The target is a DUF2188 domain-containing protein from unclassified Caudoviricetes.

Target sequence (residues cited without a prefix): MSKYRLETARPSGWIVEYDGDDPVEYAKAVVGAAVDGRTTRATCVGSRGDEAPGPRRERISEILHQFGGIPSNDADHLAGIIDGAGL

Starting antibody Fv (heavy chain H:, light chain L:, each numbered sequentially): VH: EVQLVESGGDLVKPGGSLKLSCAASGFTVGSSVMSWVRQTPDKRLEWVATIGAGKDYKYYPDTVKGRFTISRDNAKNTLYLQMSSLKSEDTAMYYCTRMSYSIKLSEDDGYYWGQGTSVTVSS VL: NIMMTQSPSSLAVSAGEKVTMNCKSSQSLSSSLGFLYTLAWYQQKPGQSPKLLIYWASNRYSGVPDRFTGSGSGTDFTLTISSVQTEDLAVYYCHQGFFLSPWTFGGGTKLEIK

Predicted complex (target, then binder):
């Protein structure tokens, strides 16, 4: 069973954007979907994204918001996933 | 089938203004990352403006910031570029583009470019 | 403020030959959060608008022939055409982006077929 799975909604239905164990490729998939404004559903085994924000998570969130056009609440959530994966 | 059709390019004098349009079909402009990219006479490509998916977050390089404004009308499924204080350096073919940052691209969510509309800034 | 430098500016080859062209960034695209920098390759045939060939440095876009291969990381990226066809006459551009801003294009490589 893969550590990471991301599905995105497309006009043709749900597709599997990523299904694997590589945290870098998963982070690219999650951020890319967010920048594109796509509806997603995800499973991440052993995620640490629900911890209180630290300085690194806050900086990643600012970058995603400023350069990705991702609303602040979503940017903070994604930053938690990226930071929690040690990326 | 995705189509992007630019219009509104013209010959204008320095200091003038112009509004470009890009009519889109086959996808929704309001929920897509949309951009303007220009190709100068020496065939170099230059990014001009981007508007984010679903929200009106707008981004510009320093060369046009304060002079150009990207916008869209979701009811007309149309992207715009309002240009003011035009300079000879703004002479180019202006392309409307749809971008995607997905790691898995397919025909219904790929990168698309229109045919371009020509802007000439000359005295 | 990433600058992209393409080389060569032009080249001419016979059909069937292998072609490699390069794109070099002024700043590494693999350091720290650099994995979020996108790199793409576009083909522009005479009289046409650019078309995507490669995205995320090495992913071939749908419908692009497998003779086109993108590779590289850090500061150095390449586009390879393993066996050039006559219809590959075009200018090729690399393109770097960090999400919605900033974007930078290379100056292009013109490929001619002899």
């Amino acid at each position: 069973m893969s550590k990471y799975r991301l599905e995105t909604a497309r006009p043709s239905g749900w597709i599997v954007e990523y299904d694997g164990d590589d945290p870098v490729e998963y982070a690219k998939a999650v951020v890319g979907a967010a920048v594109d404004g796509r509806t997603t559903r995800a499973t991440c085994v052993g995620s640490r994204g629900d911890e209180a924000p630290g300085p690194r998570r806050e900086r990643i969130s600012e970058i995603l918001h400023q350069f990705g056009g991702i609303p602040s609440n979503d940017a903070d959530h994604l930053a938690g996933i990226i930071d929690g994966a040690g990326l | 089938e995705v189509q992007l059709v630019e219009s509104g390019g013209d010959l204008v004098k320095p200091g003038g203004s112009l509004k470009l349009s890009c009519a889109a079909s086959g996808f929704t402009v309001g929920s897509s990352v949309m951009s303007w990219v220009r190709q100068t006479p020496d065939k170099r490509l230059e990014w001009v403006a981007t508007i984010g998916a679903g929200k009106d977050y707008k981004y510009y390089p320093d060369t046009v910031k304060g002079r150009f404004t990207i916008s869209r009308d979701n009811a007309k499924n149309t992207l715009y570029l309002q240009m003011s204080s035009l300079k000879s350096e703004d002479t180019a073919m202006y392309y409307c583009t749809r971008m995607s940052y997905s790691i898995k691209l397919s025909e219904d969510d790929g990168y698309y470019w229109g045919q371009g509309t020509s802007v000439t800034v000359s005295s | 403020n990433i600058m992209m430098t393409q080389s060569p500016s032009s080249l001419a080859v016979s059909a069937g030959e292998k072609v490699t062209m390069n794109c070099k960034s002024s700043q590494s695209l693999s350091s720290s959060l650099g994995f979020l920098y996108t790199l793409a390759w576009y083909q522009q045939k005479p009289g046409q608008s650019p078309k995507l060939l490669i995205y995320w440095a090495s992913n071939r876009y749908s419908g692009v022939p497998d003779r086109f291969t993108g590779s590289g990381s850090g500061t150095d990226f390449t586009l390879t055409i393993s066996s050039v066809q006559t219809e590959d006459l075009a200018v090729y551009y690399c393109h770097q982006g960090f999400f919605l801003s900033p974007w930078t294009f290379g100056g292009g490589t013109k490929l001619e077929i002899k």

All structures and effects described here are computed predictions, and no binding was measured.

The first variant, L:Phe98→Tyr + L:Phe99→Ile, has weaker predicted binding than the starting design. The original phenylalanines together cover target Ile63, Leu64, Phe67 and Gly68. L:Tyr98 only grazes Ile63, and L:Ile99 retains just the contacts with Val31 and Val35, while L:Phe35 loses Val24 and Ala27. Poorer coverage of this hydrophobic surface is a likely cause, though neither edit can be blamed alone.

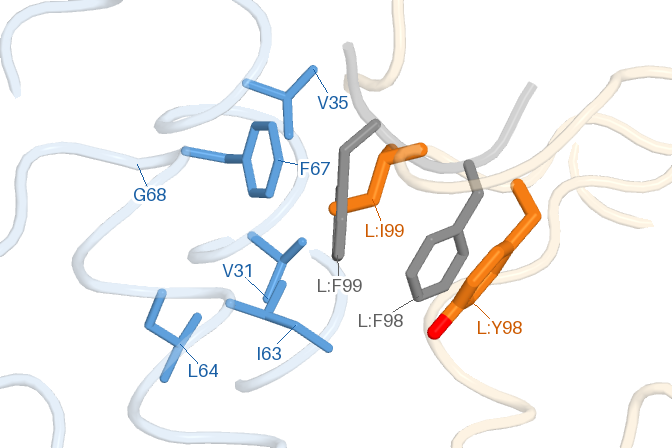
L:Phe98→Tyr + L:Phe99→Ile near Val31, Val35, Ile63 and Phe67, with old side chains in gray, new ones in orange and target residues in blue. Only one of the repeated predictions is pictured each time, with dashes for its possible hydrogen bonds; some don't hold up in repeat predictions, and the text doesn't count them.

With H:Ser102→Gly, predicted binding is far weaker. In CDR-H3, the serine hydrogen-bonds to Glu17, Asp36 and Arg38, and its backbone also bonds to Asp36. The glycine variant cannot be placed reliably on the target. Removing the hydroxyl probably undoes this polar network, and glycine may also loosen the loop.

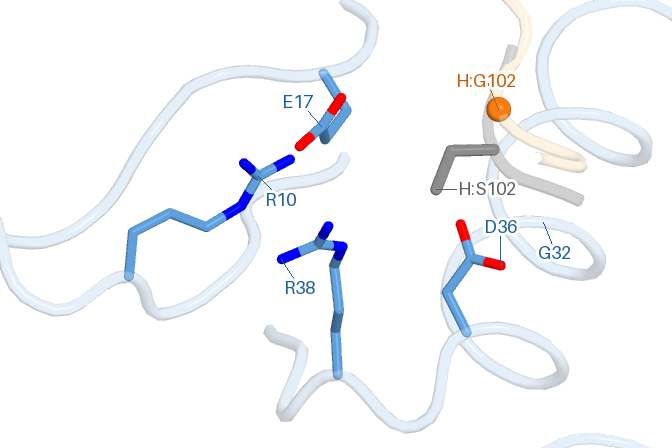
H:Ser102→Gly beside target Glu17, Asp36 and Arg38.

H:Ile103→Met leaves predicted binding about the same and is not retained. Methionine preserves the backbone hydrogen bond to Glu17 and the packing against Lys28 and Ala29, but gives up Tyr18. Nearby, H:Ser102 gains a bond to Arg10 as H:Lys104 loses its bond to the Val16 backbone. Either nonpolar side chain appears adequate here.

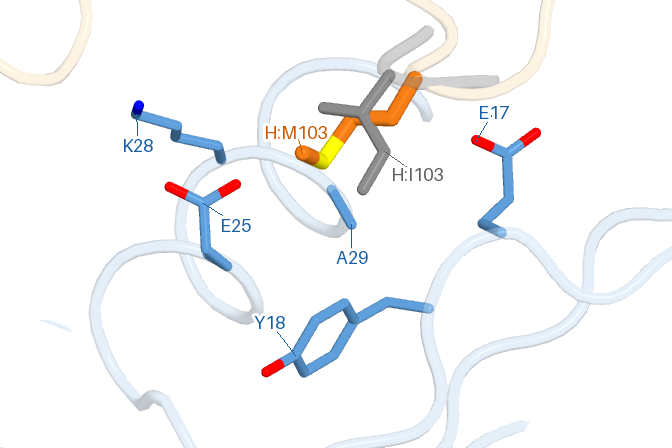
H:Ile103→Met with target Glu17, Tyr18, Lys28 and Ala29.

H:Tyr59→Ile + H:Tyr101→Pro makes predicted binding much weaker, and no dependable complex emerges. In the current lead, H:Tyr59 of CDR-H2 hydrogen-bonds to the backbone of Gln66 and Gly69, while H:Tyr101 lies against Gly32 and Val35 and bonds to Asp36 through its main chain. Isoleucine has no hydroxyl, and proline lacks both the aromatic ring and a backbone NH, so either edit could be responsible.

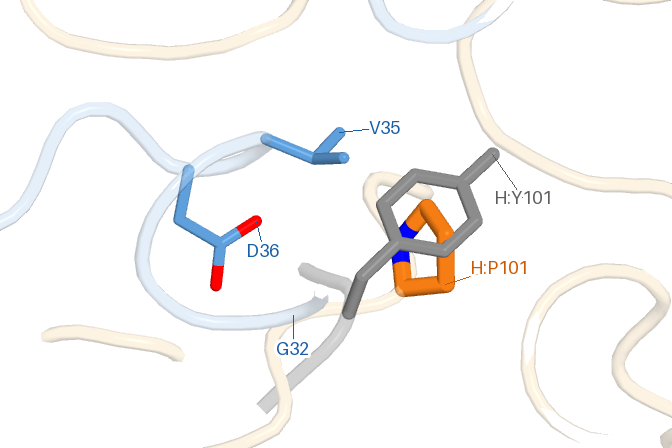
H:Tyr101→Pro near target Gly32, Val35 and Asp36, with the variant superposed on the earlier design's pose.

For H:Val33→Ala + L:Leu100→Gly, predicted binding is essentially unchanged, and the current lead stays. H:Ala33 scarcely reaches Val35, against which the valine rests. L:Gly100 loses the leucine's packing with Val35 and Gly68 and its backbone bond to Phe67. H:Tyr57 gains Gln66, but other contacts with Asp36, Leu64 and Phe67 disappear. The contacts do not readily explain why these losses are tolerated.

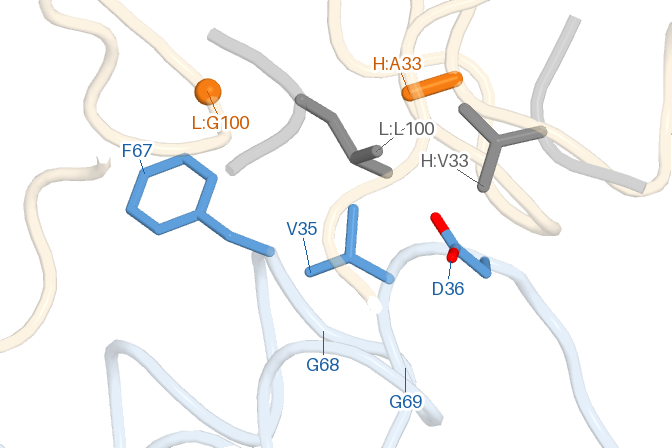
H:Val33→Ala + L:Leu100→Gly with target Val35, Phe67 and Gly68.

H:Tyr101→His gives weaker predicted binding. Histidine makes the same contacts with Gly32, Val35 and Asp36, and the only loss lies elsewhere, between L:Phe99 and Phe67. The local contacts therefore say little, although a smaller, more polar ring may cover this nonpolar stretch of helix less well.

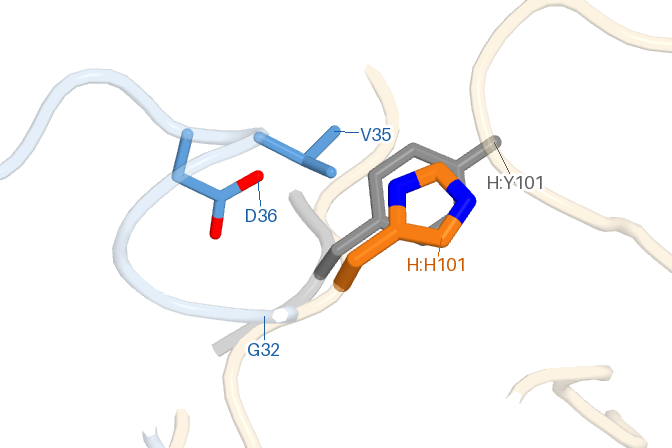
H:Tyr101→His near target Gly32, Val35 and Asp36, with the old binder superposed on the new pose.

L:Leu36→Phe gives stronger predicted binding and becomes the current lead. At this CDR-L1 position, leucine contacts only Val31, whereas phenylalanine also reaches Ile63, Leu64 and Ile82. The larger ring appears to fill a hydrophobic space between target helices, burying nonpolar surface that leucine leaves uncovered.

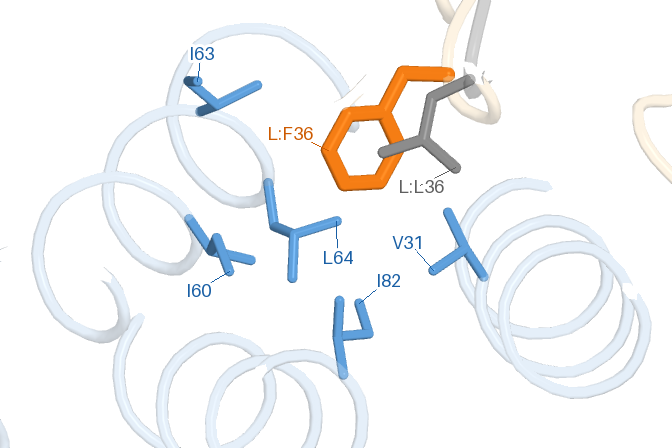
L:Leu36→Phe among target Val31, Ile60, Ile63, Leu64 and Ile82.

When H:Tyr101→His is repeated with L:Phe36 in place, predicted binding is far weaker than that of the current lead. Tyrosine still engages Gly32, Val35 and Asp36 in the lead, but this time the histidine variant has no trustworthy placement. Tyrosine is thus preferred in both backgrounds, although the contacts do not explain the larger penalty here.

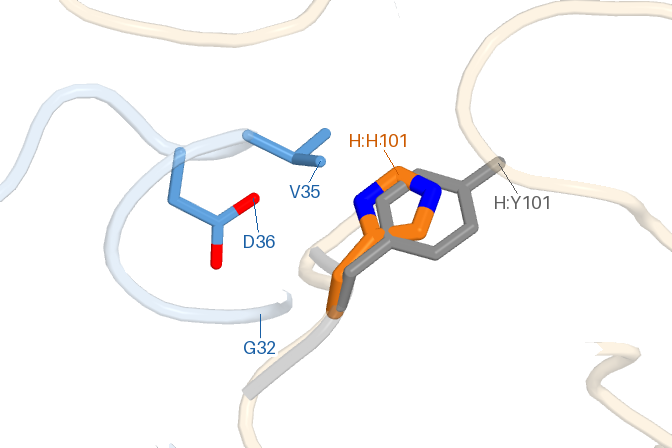
H:Tyr101→His with target Gly32, Val35 and Asp36.

The variant H:Tyr101→Asn + H:Asp109→Glu shows much weaker predicted binding, with its position on the target left uncertain. Asparagine offers no ring to lay over Gly32 and Val35. H:Asp109 forms salt bridges with Arg10 and Arg38, and glutamate keeps the charge but may hold it too far out. The histidine results cast suspicion on H:101, but the two effects are not separated.

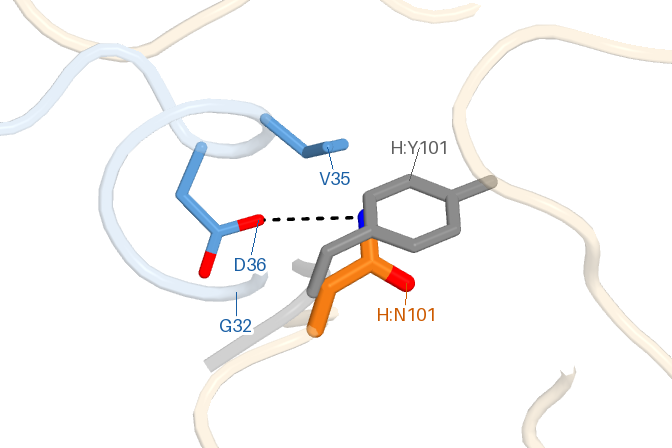
H:Tyr101→Asn beside target Gly32, Val35 and Asp36.

After H:Ser102→Leu + H:Lys104→Trp, predicted binding is far weaker and the modelled complex is unreliable. Leucine cannot reproduce the serine's side-chain bonds to Glu17, Asp36 and Arg38. Tryptophan replaces a flexible lysine that bonds to the Val16 backbone and runs alongside Glu17. Bulky hydrophobic groups probably suit this polar region poorly, though their separate costs are unknown.

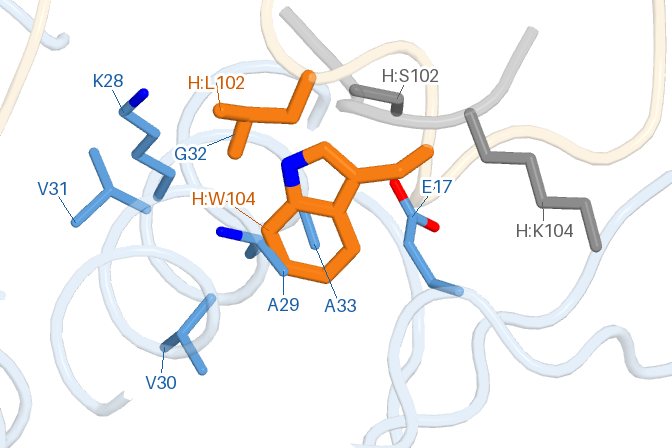
H:Ser102→Leu + H:Lys104→Trp near target Glu17, Lys28, Ala29 and Gly32, with the variant superposed on the earlier design's pose.

H:Tyr101→Met + L:Leu100→Met results in much weaker predicted binding, without a credible bound arrangement. Flexible methionines replace the ring over Gly32 and Val35 and the leucine against Val35 and Gly68. Every replacement of H:Tyr101 so far accompanies a decline, whereas L:100 tolerates glycine in an earlier pair. The heavy-chain edit is therefore the likelier cause, although it is not isolated.

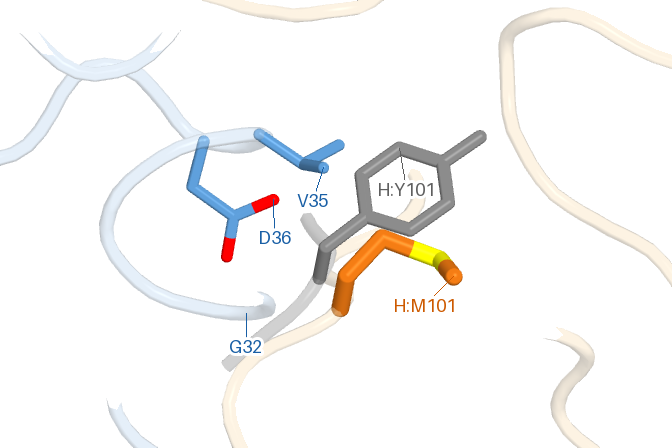
H:Tyr101→Met near target Gly32, Val35 and Asp36.

With H:Gly52→Ser + L:Phe99→Leu, predicted binding is stronger, and both edits enter the current lead. H:Ser52 brushes Gly69, where glycine has no persistent contact. L:Leu99 keeps Phe67 and Gly68 but exchanges Val31 and Val35 for Ile63. L:Phe36 also shifts from Ile82 to Ile60, and H:Asp109 stops packing against Arg10. The light chain may settle better along the helix bearing Ile60 and Ile63, but this variant alone cannot apportion the gain.

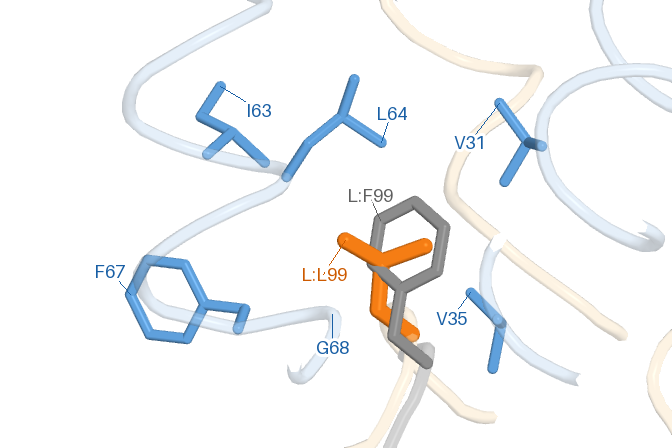
L:Phe99→Leu with target Val31, Val35, Ile63, Phe67 and Gly68.

H:Ser31→Asn + H:Lys104→Arg produces no appreciable change in predicted binding and is set aside. Both residues at H:31 only skim Asp36. Arginine trades the lysine's bond to the Val16 backbone for hydrogen bonds and packing with Glu17. Either long, positively charged side chain seems able to engage this target strand.

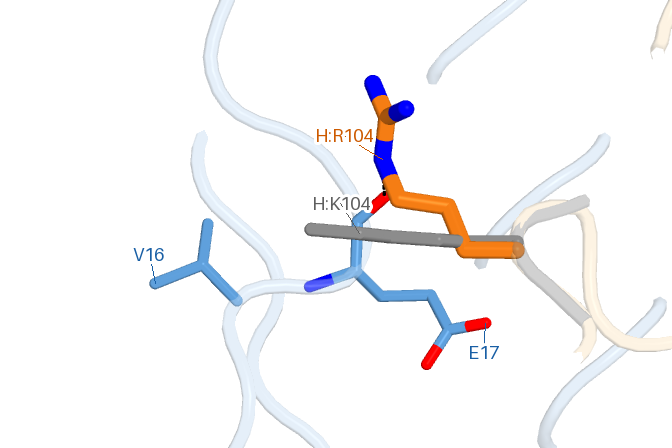
H:Lys104→Arg beside target Val16 and Glu17.

For H:Ser52→His + H:Ser100→Tyr, predicted binding is far weaker. Histidine gains a hydrogen bond to the Val35 backbone, while tyrosine replaces the bond from H:Ser100 to Asp36 with packing against Asp36 and Arg38. H:Ala53 loses Asp36, and the H:Ser102 side chain switches from Glu17 to Asp36 and Arg38. Two large rings may crowd this charged site, at a cost that the new bonds do not repay.

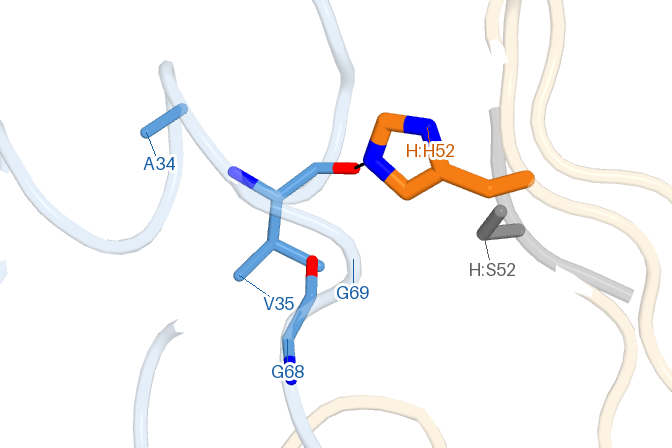
H:Ser52→His near target Ala34, Val35, Gly68 and Gly69.

L:Leu33→Met + L:Trp56→Pro leads to weaker predicted binding. Methionine sits against Ile60 and Ile63 more fully than leucine does, but proline abandons the CDR-L2 tryptophan's contact with Lys28. L:Phe35 also loses Ala27, and L:Phe36 loses Ile60. The loss of aromatic packing plausibly outweighs whatever methionine adds, and proline may distort its loop as well.

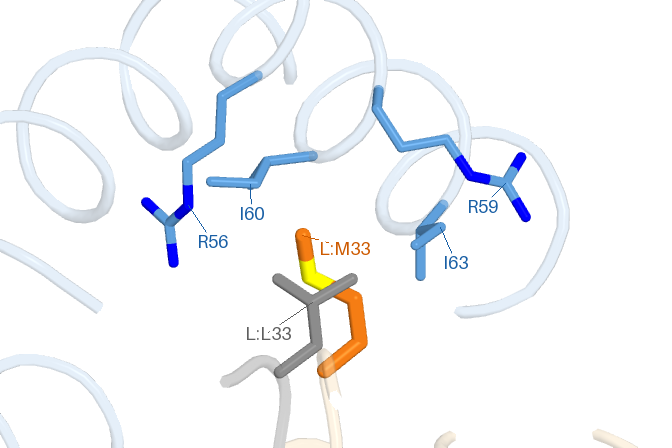
L:Leu33→Met with target Arg56, Arg59, Ile60 and Ile63.

H:Tyr111→Thr + L:Leu39→Val makes predicted binding stronger, and the pair is carried forward. Neither position has a lasting target contact before or after. Elsewhere, H:Ser100 gains a hydrogen bond to Arg38, and the H:Ser102 side chain leaves Glu17 for Asp36 and Arg38. Smaller residues may let the loops settle differently, but the same H:Ser102 switch occurs with H:Ser52→His + H:Ser100→Tyr, so it is not a sufficient explanation.

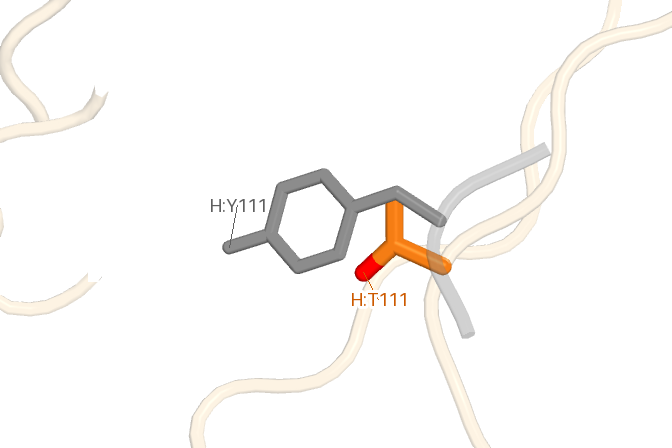
H:Tyr111→Thr, with no target residue close enough to be drawn.

On reversion by L:Leu99→Phe, predicted binding is weaker, so leucine stays. Phenylalanine recovers Val31 and Val35 and keeps Phe67 and Gly68, but loses Ile63, while H:Ser52 no longer rests against Gly69. This single edit shows that leucine is favored in the present background. Its shape may fit better beside Ile63 and allow CDR-H2 to approach the target.

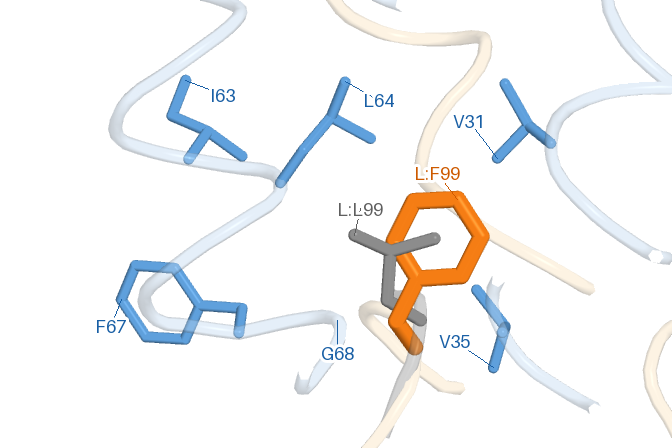
L:Leu99→Phe among target Val31, Val35, Ile63, Phe67 and Gly68.

The variant H:Tyr57→Val + L:Leu100→Ile has weaker predicted binding. Valine retains Gly69 but cannot span His65 and Pro71 as the tyrosine does. Isoleucine keeps Gly68 and the backbone bond to Phe67 while losing Val35. L:Leu99 gains Leu64, and H:Ser52 loses Gly69. Given the earlier tolerance of glycine at L:100, the missing tyrosine ring is the more probable cause, though this remains an inference.

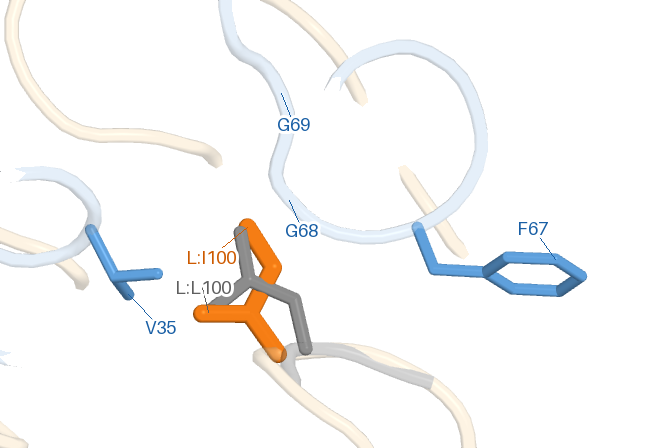
L:Leu100→Ile near target Val35, Phe67, Gly68 and Gly69.

The best design overall carries H:Gly52→Ser + H:Tyr111→Thr + L:Leu36→Phe + L:Leu39→Val + L:Phe99→Leu. Its predicted binding is far stronger than that of the starting design, and its interface is modelled with confidence.

Final sequence: VH: EVQLVESGGDLVKPGGSLKLSCAASGFTVGSSVMSWVRQTPDKRLEWVATISAGKDYKYYPDTVKGRFTISRDNAKNTLYLQMSSLKSEDTAMYYCTRMSYSIKLSEDDGTYWGQGTSVTVSS VL: NIMMTQSPSSLAVSAGEKVTMNCKSSQSLSSSLGFFYTVAWYQQKPGQSPKLLIYWASNRYSGVPDRFTGSGSGTDFTLTISSVQTEDLAVYYCHQGFLLSPWTFGGGTKLEIK

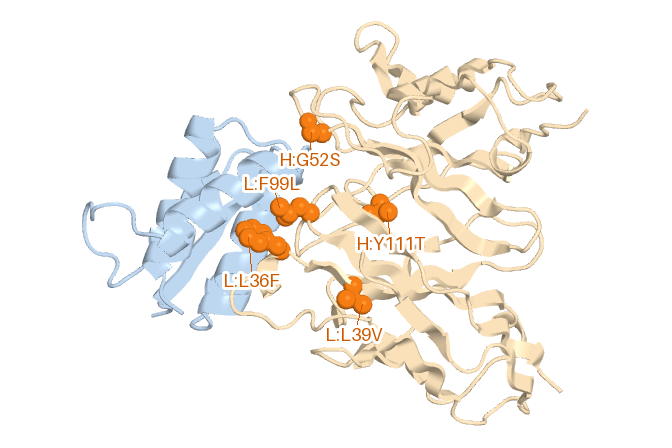
The whole final complex, with the target in pale blue, the binder in pale orange and side chains that differ from the start as orange spheres.

Against this target, the predictions favor a binder that pairs a precise polar network with fitted hydrophobic packing. CDR-H3 supplies the network: small hydroxyl side chains at H:100 and H:102 bond to Asp36 and Arg38, and H:Asp109 pairs with Arg10 and Arg38. Between the serines, tyrosine is preferred at H:101, over Gly32 and Val35. Isoleucine or methionine serves at H:103, and lysine or arginine at H:104.

On the helical surface formed by Val31, Ile60, Ile63, Leu64 and Phe67, the predictions favor nonpolar side chains matched to the space available, with phenylalanine over leucine at L:36 but leucine over phenylalanine at L:99. L:Phe35 and L:Phe98 complete this packing. Paired edits suggest keeping H:Tyr57 and H:Tyr59 near Gly69 and L:Trp56 against Lys28, and they support the smaller H:Thr111 and L:Val39 together away from the contact surface.

The predictions disfavor removing the H:Ser102 hydroxyl or replacing H:Tyr101. Less certainly, because the evidence comes from pairs, they also argue against bulky residues at H:52, H:100 and H:102, tryptophan at H:104, and proline in place of a contacting aromatic residue.